# Nanobody mutations against a Klebsiella helix-turn-helix transcriptional regulator

Target, a helix-turn-helix transcriptional regulator from Klebsiella: MNIKPSGELGKKLKSIRVSEGISQSVLSDLTGISISTIKKYESGIIEPGGVTLRRFTTHQSFKKYTLWLMSDETSEAAGQVAPRLNFDEGDTNEH

Starting nanobody, numbered sequentially along the chain: DVQLVESGGGLVHPGGSLRLSCAASGRTNYIVFMGWFRQAPGKDREFVAAINSDNGRTYYADSVQGRFTISRDNDKNSVYLQMNSLKPEDTAVYYCAAKVGRNSVRLASNYLYWGRGTQVTVSS

In silico complex, binder last:
């Protein structure tokens, strides 16, 4: 099984945002987390706590990443995926 | 926060045409794409078409290319799907969908808002 690095949750949240192709401003509006706090998470200045993680794991746009966010695992059968590198909006190759 | 309402579905003979409409209301300023998916009985929901809200660029599934046209009204939150040369395999519930991210338009999981769907039936 994969090692789950301590203290990298902010980096994972950034990967989710980038994979969705949304700005920090849009993420702030979707989650209710201030832009200032999002910047601190993504730069590693602070670690996201349980309340922040719950906002992601219960949000319709982000709940598909829950297994990956918490355990570095995926499950096609459960619709649980890892974030992907940015793809062009017309990308046909991914699920 | 965003509501999508489809209309224009119905029963049509093979070779016929239908025009679907979708009206978006509410907090629509974050929508970057609107599109259409469809789901036939016993099958997964599949991508049909999408349009970029900013520049009007369109995308189509191979199975509908050349037969279907997605369009939108300027300065309105409505999109349309003109469906020509309809075939029995086009029979499905058609869903309007909207997304706020700029990742692929072809994956249903990338869409945040969904309508309730409108039935299209193509039958002799």
């Amino acid at each position: 099984m994969n090692i789950k690095p301590s203290g990298e949750l902010g980096k994972k949240l950034k990967s989710i945002r980038v994979s969705e192709g949304i700005s920090q401003s849009v993420l702030s509006d979707l989650t209710g987390i201030s832009i200032s706090t999002i910047k601190k998470y993504e730069s590693g200045i602070i670690e996201p706590g349980g309340v922040t993680l719950r906002r992601f794991t219960t949000h319709q746009s982000f709940k598909k990443y829950t297994l990956w966010l918490m355990s570095d695992e995926t499950s096609e059968a459960a619709g649980q995926v890892a974030p992907r590198l940015n793809f062009d909006e017309g990308d046909t190759n991914e699920h | 926060d965003v509501q999508l309402v489809e209309s224009g579905g119905g029963l049509v003979h093979p070779g016929g045409s239908l025009r679907l409409s979708c009206a978006a209301s509410g907090r629509t300023n974050y929508i970057v794409f609107m599109g259409w998916f469809r789901q036939a009985p016993g099958k997964d929901r599949e991508f049909v078409a999408a349009i970029n809200s900013d520049n009007g660029r369109t995308y189509y599934a191979d199975s509908v290319q050349g037969r279907f046209t997605i369009s939108r009204d300027n300065d309105k939150n409505s999109v349309y799907l003109q469906m020509n040369s309809l075939k029995p395999e086009d029979t499905a519930v058609y869903y309007c969908a909207a997304k706020v991210g700029r990742n692929s338009v072809r994956l249903a999981s990338n869409y945040l808002y969904w309508g309730r769907g409108t039935q299209v039936t193509v039958s002799s």

All structures and binding effects were computed rather than measured.

## Round 1: F33Y and R102F

Mutations F33Y in CDR1 and R102F in CDR3 were predicted to impair binding severely relative to the starting design, the initial reference. Phe33 had rested against target Glu89, and Arg102 had made backbone hydrogen bonds with target Glu20 and Gly21. The variant could not be placed reliably on the target. Removing a positive charge beside an acidic surface may have contributed.

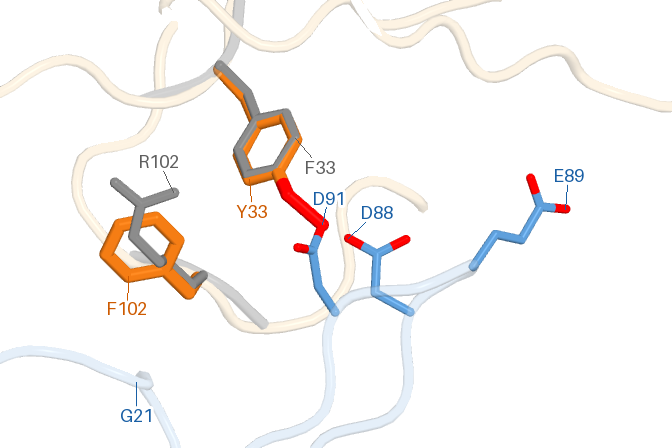
R102F and F33Y near target Gly21, Asp88, Glu89 and Asp91, with old side chains gray, new ones orange and target residues blue. Only one of the repeated predictions is pictured each time, with dashes for its possible hydrogen bonds; only those that persist from model to model count as bonds in the text.

## Round 2: Y59L and R106A

With Y59L in CDR2 and R106A in CDR3, predicted binding was much weaker. Tyr59 had hydrogen-bonded to target Glu89 and packed against it and Gly90, while Arg106 had bonded to the target's Gly90 backbone and touched Thr92. Neither new side chain could donate a hydrogen bond, which may explain why no dependable binding geometry emerged.

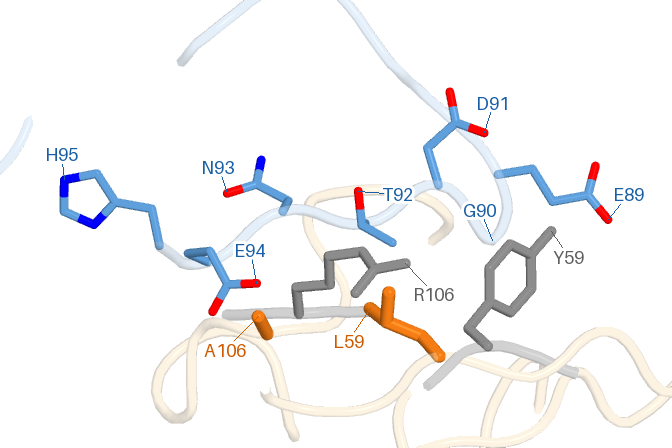
Y59L and R106A beside the target segment from Glu89 to His95.

## Round 3: N103S and S104K

The CDR3 pair N103S and S104K was computed to be highly unfavorable. Asn103 had hydrogen-bonded to the backbone of target Ser19 and leaned on Glu20, and Ser104 had bonded to the backbone of target Asp91. The variant's position was uncertain. Although lysine complemented the nearby acids in charge, these backbone contacts may have depended more on side-chain length.

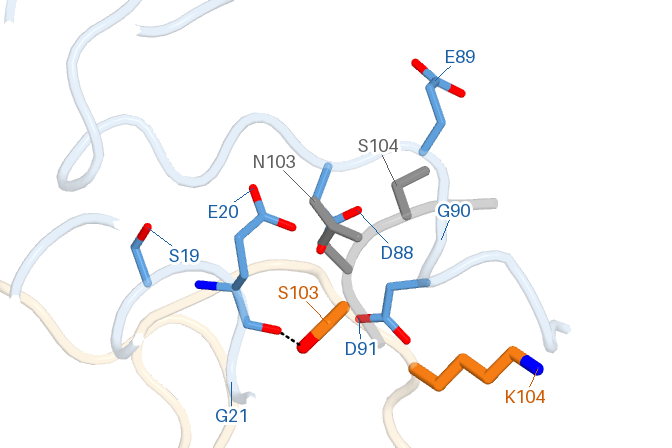
N103S and S104K with target Ser19 to Gly21 and Asp88 to Asp91.

## Round 4: Y30W and N103L

Combining Y30W in CDR1 with N103L in CDR3 made the nanobody far less likely to bind, by the model. Tyr30 had packed against target Asp29 and hydrogen-bonded to it. Tryptophan lacked its hydroxyl, and leucine lacked the amide with which Asn103 could reach target Ser19. Either loss might have mattered, but no trustworthy complex was available to distinguish them.

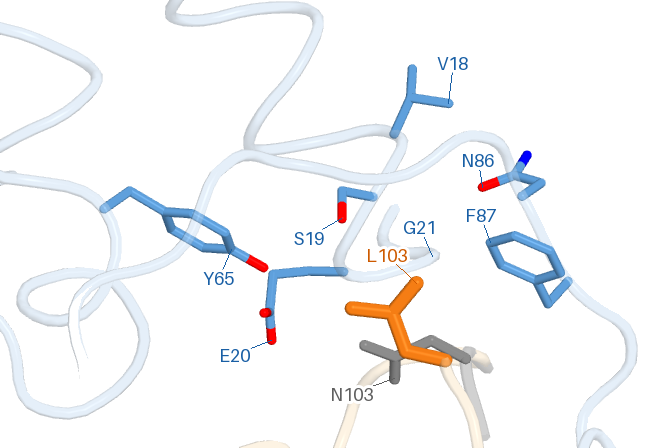
N103L, with the variant laid onto the earlier design's pose, near target Ser19, Glu20, Tyr65 and Phe87.

## Round 5: Y59W and G101D

Y59W in CDR2 and G101D in CDR3 were predicted to destabilize the complex greatly. The variant, which found no well-defined orientation, had a bulkier ring where Tyr59 had met target Glu89 and Gly90. Gly101 had only grazed target Glu20, Gly21 and Ile22, but an aspartate there could have crowded the loop or been repelled by that glutamate.

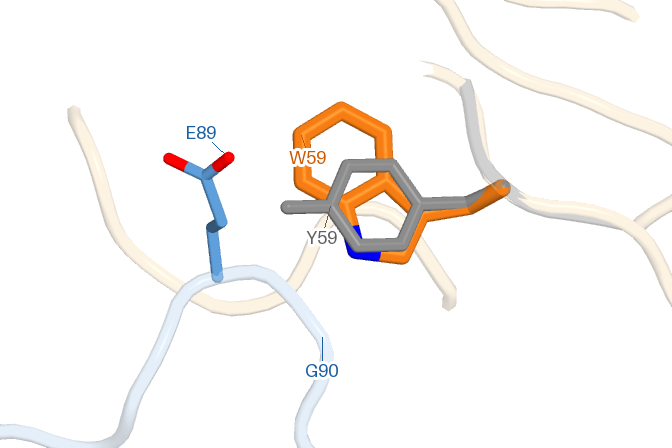
Y59W, with the variant laid onto the earlier design's pose, beside target Glu89 and Gly90.

## Round 6: Y30R and V105A

Y30R in CDR1 together with V105A in CDR3 was predicted to improve binding. Arg30 formed a salt bridge with target Asp29, replacing the tyrosine's hydrogen bond and packing. Ala105 kept the backbone hydrogen bond that valine had made with target Glu89. The new charge pair was a plausible source of the gain, although neither mutation was tested alone. This variant became the reference.

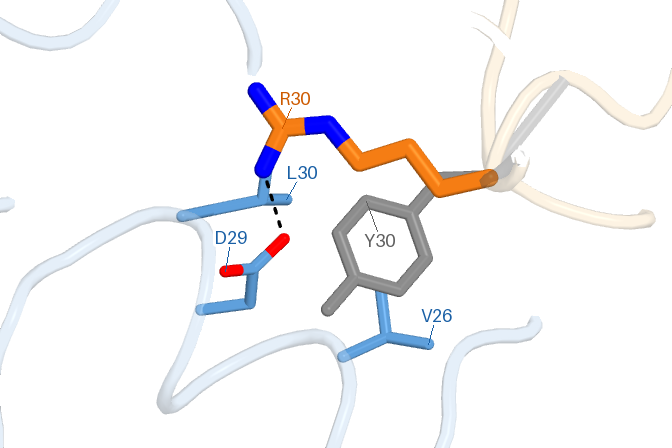
Y30R beside target Val26, Asp29 and Leu30.

## Round 7: A105Y and L112N

Predicted binding was weaker with the CDR3 mutations A105Y and L112N. Tyr105 lay against target Asp88 instead of bonding to the Glu89 backbone, and Asn112 exchanged leucine's packing on target Gln60 for a hydrogen bond to Ser61. The nanobody shifted, bringing its Arg27 against target Asp29 and its Asn103 against target Phe87. However, binder Phe33, Asn52 and Tyr59 lost interactions with target Glu89, which apparently outweighed the gains.

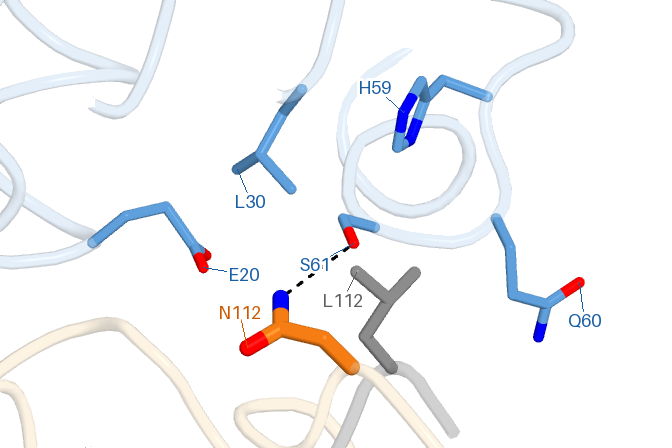
L112N near target His59, Gln60 and Ser61.

## Round 8: Y59T and Y111F

Y59T in CDR2 and Y111F in CDR3 left predicted binding essentially unchanged. Thr59 gave up the tyrosine's contacts with target Glu89 and only brushed Gly90, while residue 111 remained marginal to target Gln60. In a shifted pose, binder Asn103 gained packing with target Phe87 and binder Ala105 lost its backbone bond to target Glu89. Tyr59 thus appeared dispensable in this setting, but the reference was retained.

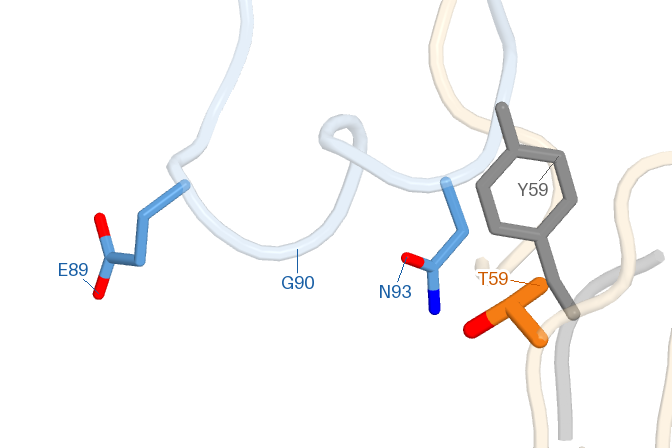
Y59T near target Glu89, Gly90 and Asn93.

## Round 9: V100I and G101Q

The adjacent CDR3 mutations V100I and G101Q were computed to be very unfavorable. Val100 had packed against target Leu30, and Gly101 had lain at the edge of target Glu20 to Ile22. The model could not settle on an arrangement for the variant. Both substitutions added volume, suggesting that this part of the loop had little room to spare.

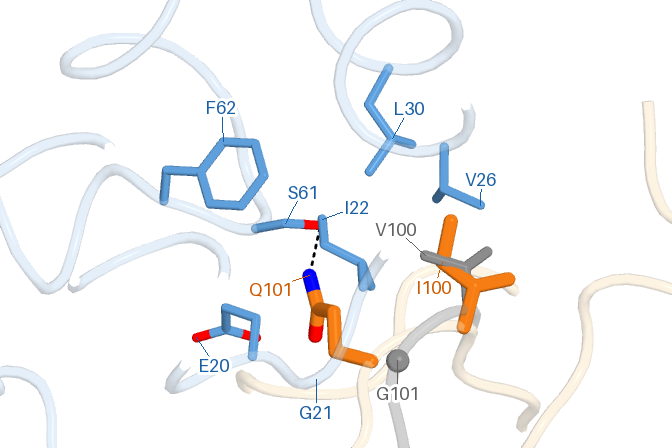
G101Q and V100I near target Glu20, Ile22, Val26 and Leu30.

## Round 10: Y59L and G101E

A variant carrying Y59L in CDR2 and G101E in CDR3 was much less likely to bind, by the model. It had no credible placement. Leucine could not reproduce the Tyr59 hydrogen bond to target Glu89, but that loss had been tolerated in round 8. Suspicion therefore leaned toward Glu101, which introduced bulk and negative charge near target Glu20.

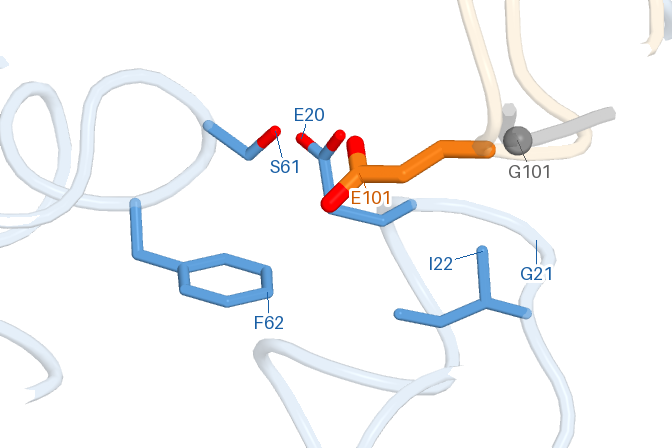
G101E, with the variant laid onto the earlier design's pose, near target Glu20, Gly21 and Ile22.

## Round 11: Y59F and N103F

Y59F in CDR2 and N103F in CDR3 were predicted to impair binding profoundly. In the reference, Tyr59 hydrogen-bonded to target Glu89, and Asn103 both bonded to and packed against target Glu20. Phenylalanine offered no polar side-chain group at either site, and the complex was poorly defined. Together with the serine and leucine variants, this hinted at a preference for asparagine at 103, though always with a second mutation present.

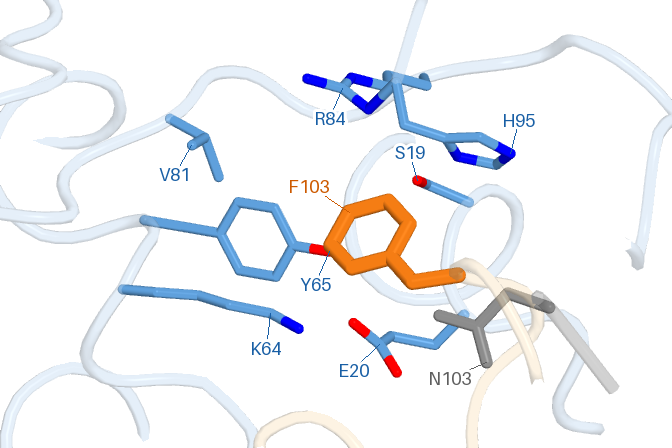
N103F near target Ser19, Glu20, Lys64 and Tyr65.

## Round 12: F33Y and G101N

Predicted binding was far weaker after F33Y in CDR1 and G101N in CDR3. The variant, whose orientation remained unresolved, added a hydroxyl to the ring that had met target Glu89 and an amide near target Glu20 to Ile22. Neutral and acidic replacements of Gly101 had now fared similarly, pointing to size or backbone flexibility more than charge. F33Y, however, had also appeared in the unfavorable round 1.

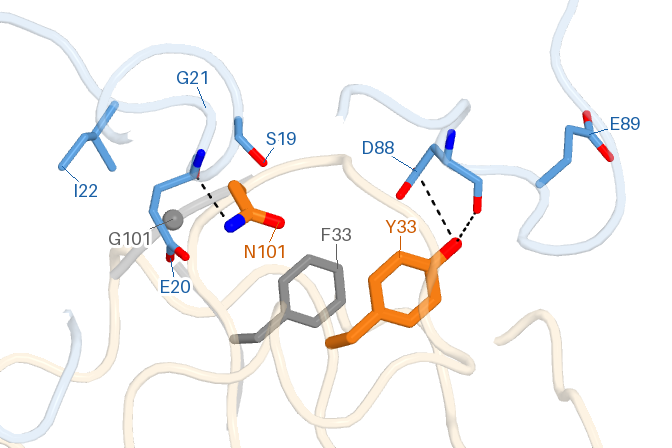
G101N and F33Y with target Ser19 to Ile22, Asp88 and Glu89.

## Round 13: F33E and N110S

Introducing F33E in CDR1 and N110S in CDR3 was predicted to destabilize the complex severely. Phe33 had lain against target Glu89, and Asn110 had hydrogen-bonded to target Lys64. No convincing complex was obtained. Glu33 may have been repelled by the target's acidic loop, and the shorter serine may have failed to reach the lysine.

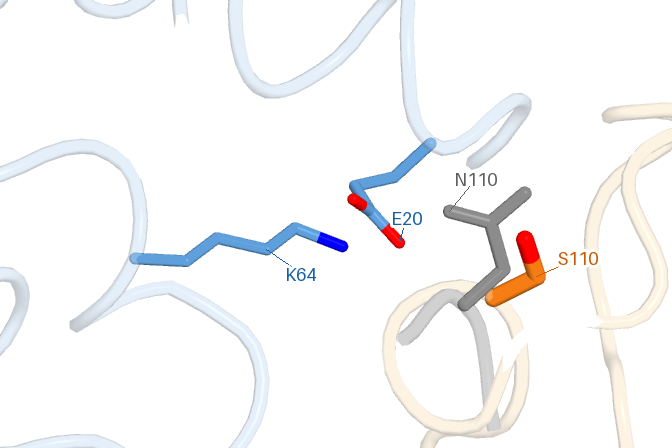
N110S near target Glu20 and Lys64.

## Round 14: V32Y and S104T

With V32Y in CDR1 and S104T in CDR3, predicted binding was much stronger. Val32 had made no consistent contact, whereas Tyr32 hydrogen-bonded to target Asp91. Ser104 had engaged that aspartate, but Thr104 instead packed against target Asn86, made a backbone-to-backbone bond with it and hydrogen-bonded to Asp88.

The pose changed as well. Binder Phe33, Asn52 and Tyr59 gave up their earlier interactions with target Glu89. Asn52 now bonded to target Asp91, Tyr59 rested on target Asp88, and binder Arg102 packed against target Gly21. The pair seemed to support a better fit to the acidic loop, centered on the target's Asp88 and Asp91, and became part of the new reference.

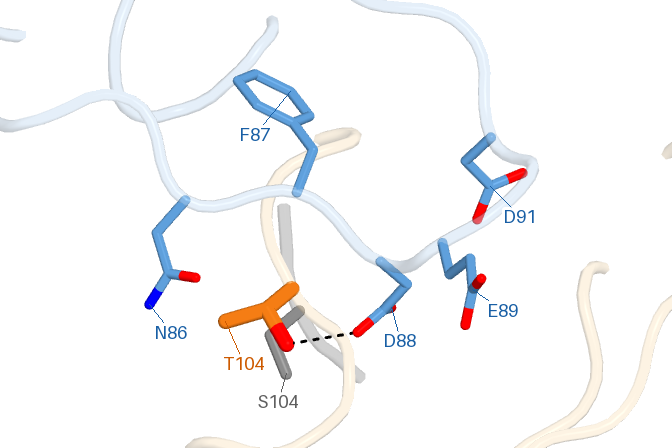
S104T beside target Asn86, Phe87, Asp88, Glu89 and Asp91.

## Round 15: R30Y and R57H

The reversion R30Y in CDR1, paired with R57H in CDR2, was computed to be strongly unfavorable. Tyr30 still packed against target Asp29, but a hydrogen bond replaced the salt bridge. Arg57 had bonded to the backbone of target Glu89 and touched Gly90, whereas His57 made no lasting contact. Both mutations removed a long, positive side chain, probably weakening attraction to separate acidic patches.

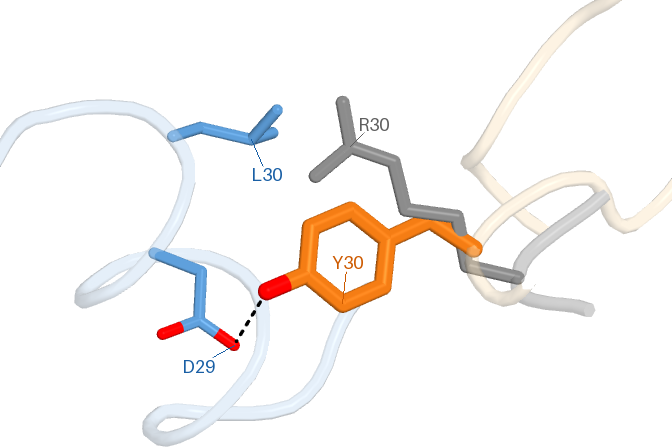
R30Y beside target Asp29 and Leu30.

## Round 16: R57D and Y59R

The CDR2 mutations R57D and Y59R were predicted to impair binding. Asp57 lost the arginine's contacts with target Glu89 and Gly90. Arg59 kept the packing on target Asp88 and formed salt bridges with Asp88 and Asp91, replacing the tyrosine's hydrogen bonds to Asp91 and the Glu89 backbone. Meanwhile, binder Asn52 lost its bond to target Asp91, and binder Arg106 its salt bridge to target Asp88. The new arginine may simply have displaced existing partners.

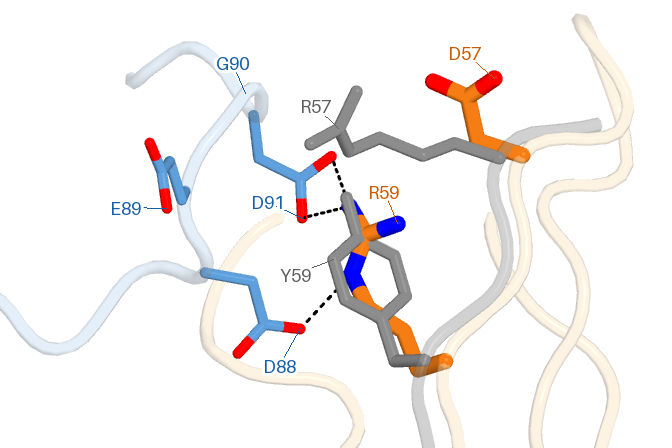
Y59R and R57D beside target Asp88 to Asp91.

## Round 17: R27H and S109E

R27H in CDR1 and S109E in CDR3 made the nanobody less likely to bind, by the model. His27 made no persistent contact, so the Arg27 salt bridge to target Asp29 disappeared. Glu109 kept serine's backbone hydrogen bond to target Lys64 and added packing, but formed no salt bridge. That packing apparently did not make up for the lost charge pair.

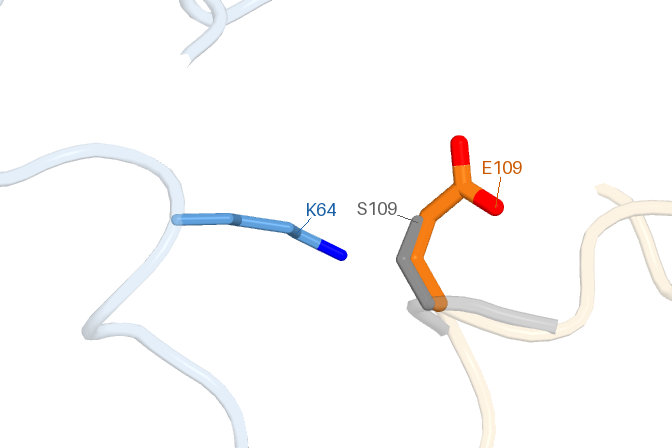
S109E beside target Lys64.

## Round 18: F33K and N52R

F33K in CDR1 and N52R in CDR2 were predicted to stabilize the complex. Phe33 had only skimmed target Asp88 and Asp91, whereas Lys33 formed salt bridges with both. Arg52 replaced asparagine's hydrogen bond to target Asp91 with a salt bridge and also bonded to the Gly90 backbone. Unlike in round 16, positive charge was added without reversing another charge, which may explain the difference. Both mutations were carried into the reference.

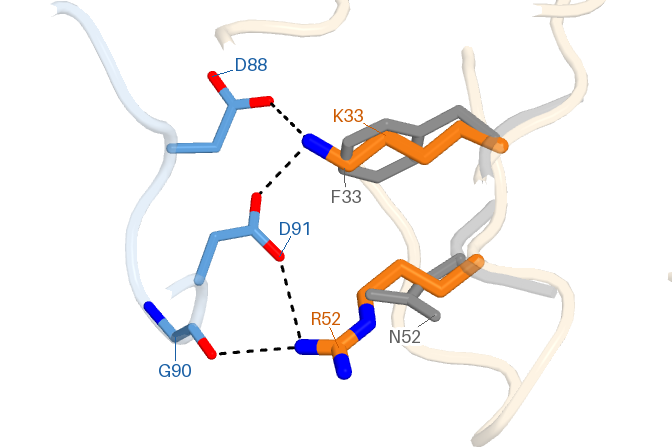
N52R and F33K beside target Asp88, Gly90 and Asp91.

## Round 19: V100F and L112Q

The CDR3 combination V100F and L112Q was computed to be highly unfavorable. Val100 had by now only skirted target Ile22 and Val26, whereas Phe100 packed against target Val26 and Leu30. Gln112 left target Gln60 to pack against and hydrogen-bond with Ser61. Elsewhere, binder Tyr32 lost its bond to target Asp91, and binder Tyr59 its bond to the target's Glu89 backbone. The new contacts may have disturbed the fit at the acidic loop, though they did not fully explain so large a decline.

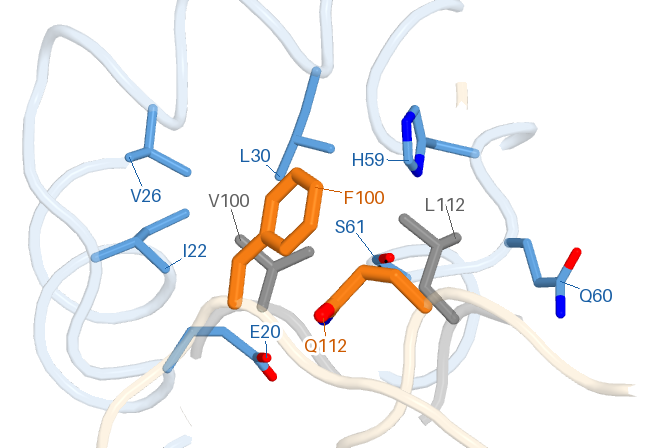
L112Q and V100F near target Val26, Leu30, Gln60 and Ser61.

## Final design and target preferences

The best design came from round 18 and carried Y30R, V32Y, F33K, N52R, S104T and V105A. Its interface was modelled with confidence, and its predicted binding was much stronger than that of the starting nanobody.

Final sequence: DVQLVESGGGLVHPGGSLRLSCAASGRTNRIYKMGWFRQAPGKDREFVAAIRSDNGRTYYADSVQGRFTISRDNDKNSVYLQMNSLKPEDTAVYYCAAKVGRNTARLASNYLYWGRGTQVTVSS

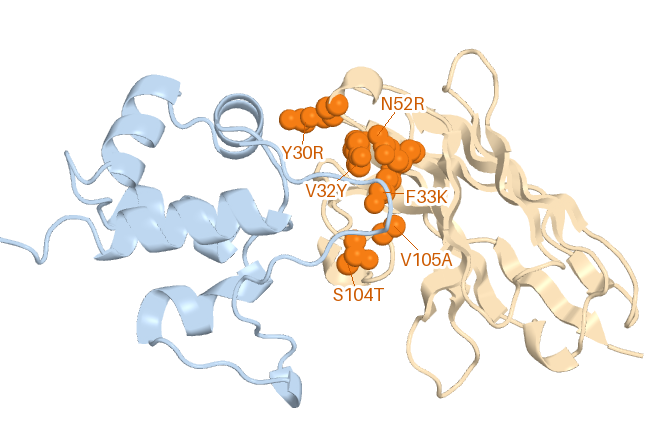
The whole final complex, with the target pale blue, the binder pale orange and side chains that differ from the start as orange spheres.

The predictions favored positive charges and hydrogen-bond donors facing the target's acidic loop around Asp88 and Asp91. Binder Lys33 and Arg52 supplied salt bridges there, Tyr32 and Tyr59 supplied hydroxyl groups, and Arg57 reached the target's Glu89 backbone. At the target's helical Asp29, arginines were favored at binder positions 27 and 30.

In CDR3, the predictions favored preserving backbone contacts. Binder Arg102 and Asn103 lay along target Glu20 and Gly21, with the arginine also pairing with target Glu94. The small Thr104 and Ala105 fitted against the target's Asn86 to Asp88 segment. The polar binder residues Ser109 and Asn110 held target Lys64, and hydrophobic Leu112 rested on target Gln60.

The predictions disfavored larger residues at binder positions 100 and 101, replacement of Asn103, polar amides at 112, acids at 33 or 57, and loss of the interface arginines. Because mutations were always paired, these single-position preferences remained inferences. Overall, new contacts were favored when they strengthened the hold on the target's acidic residues, and seldom when gained at its expense.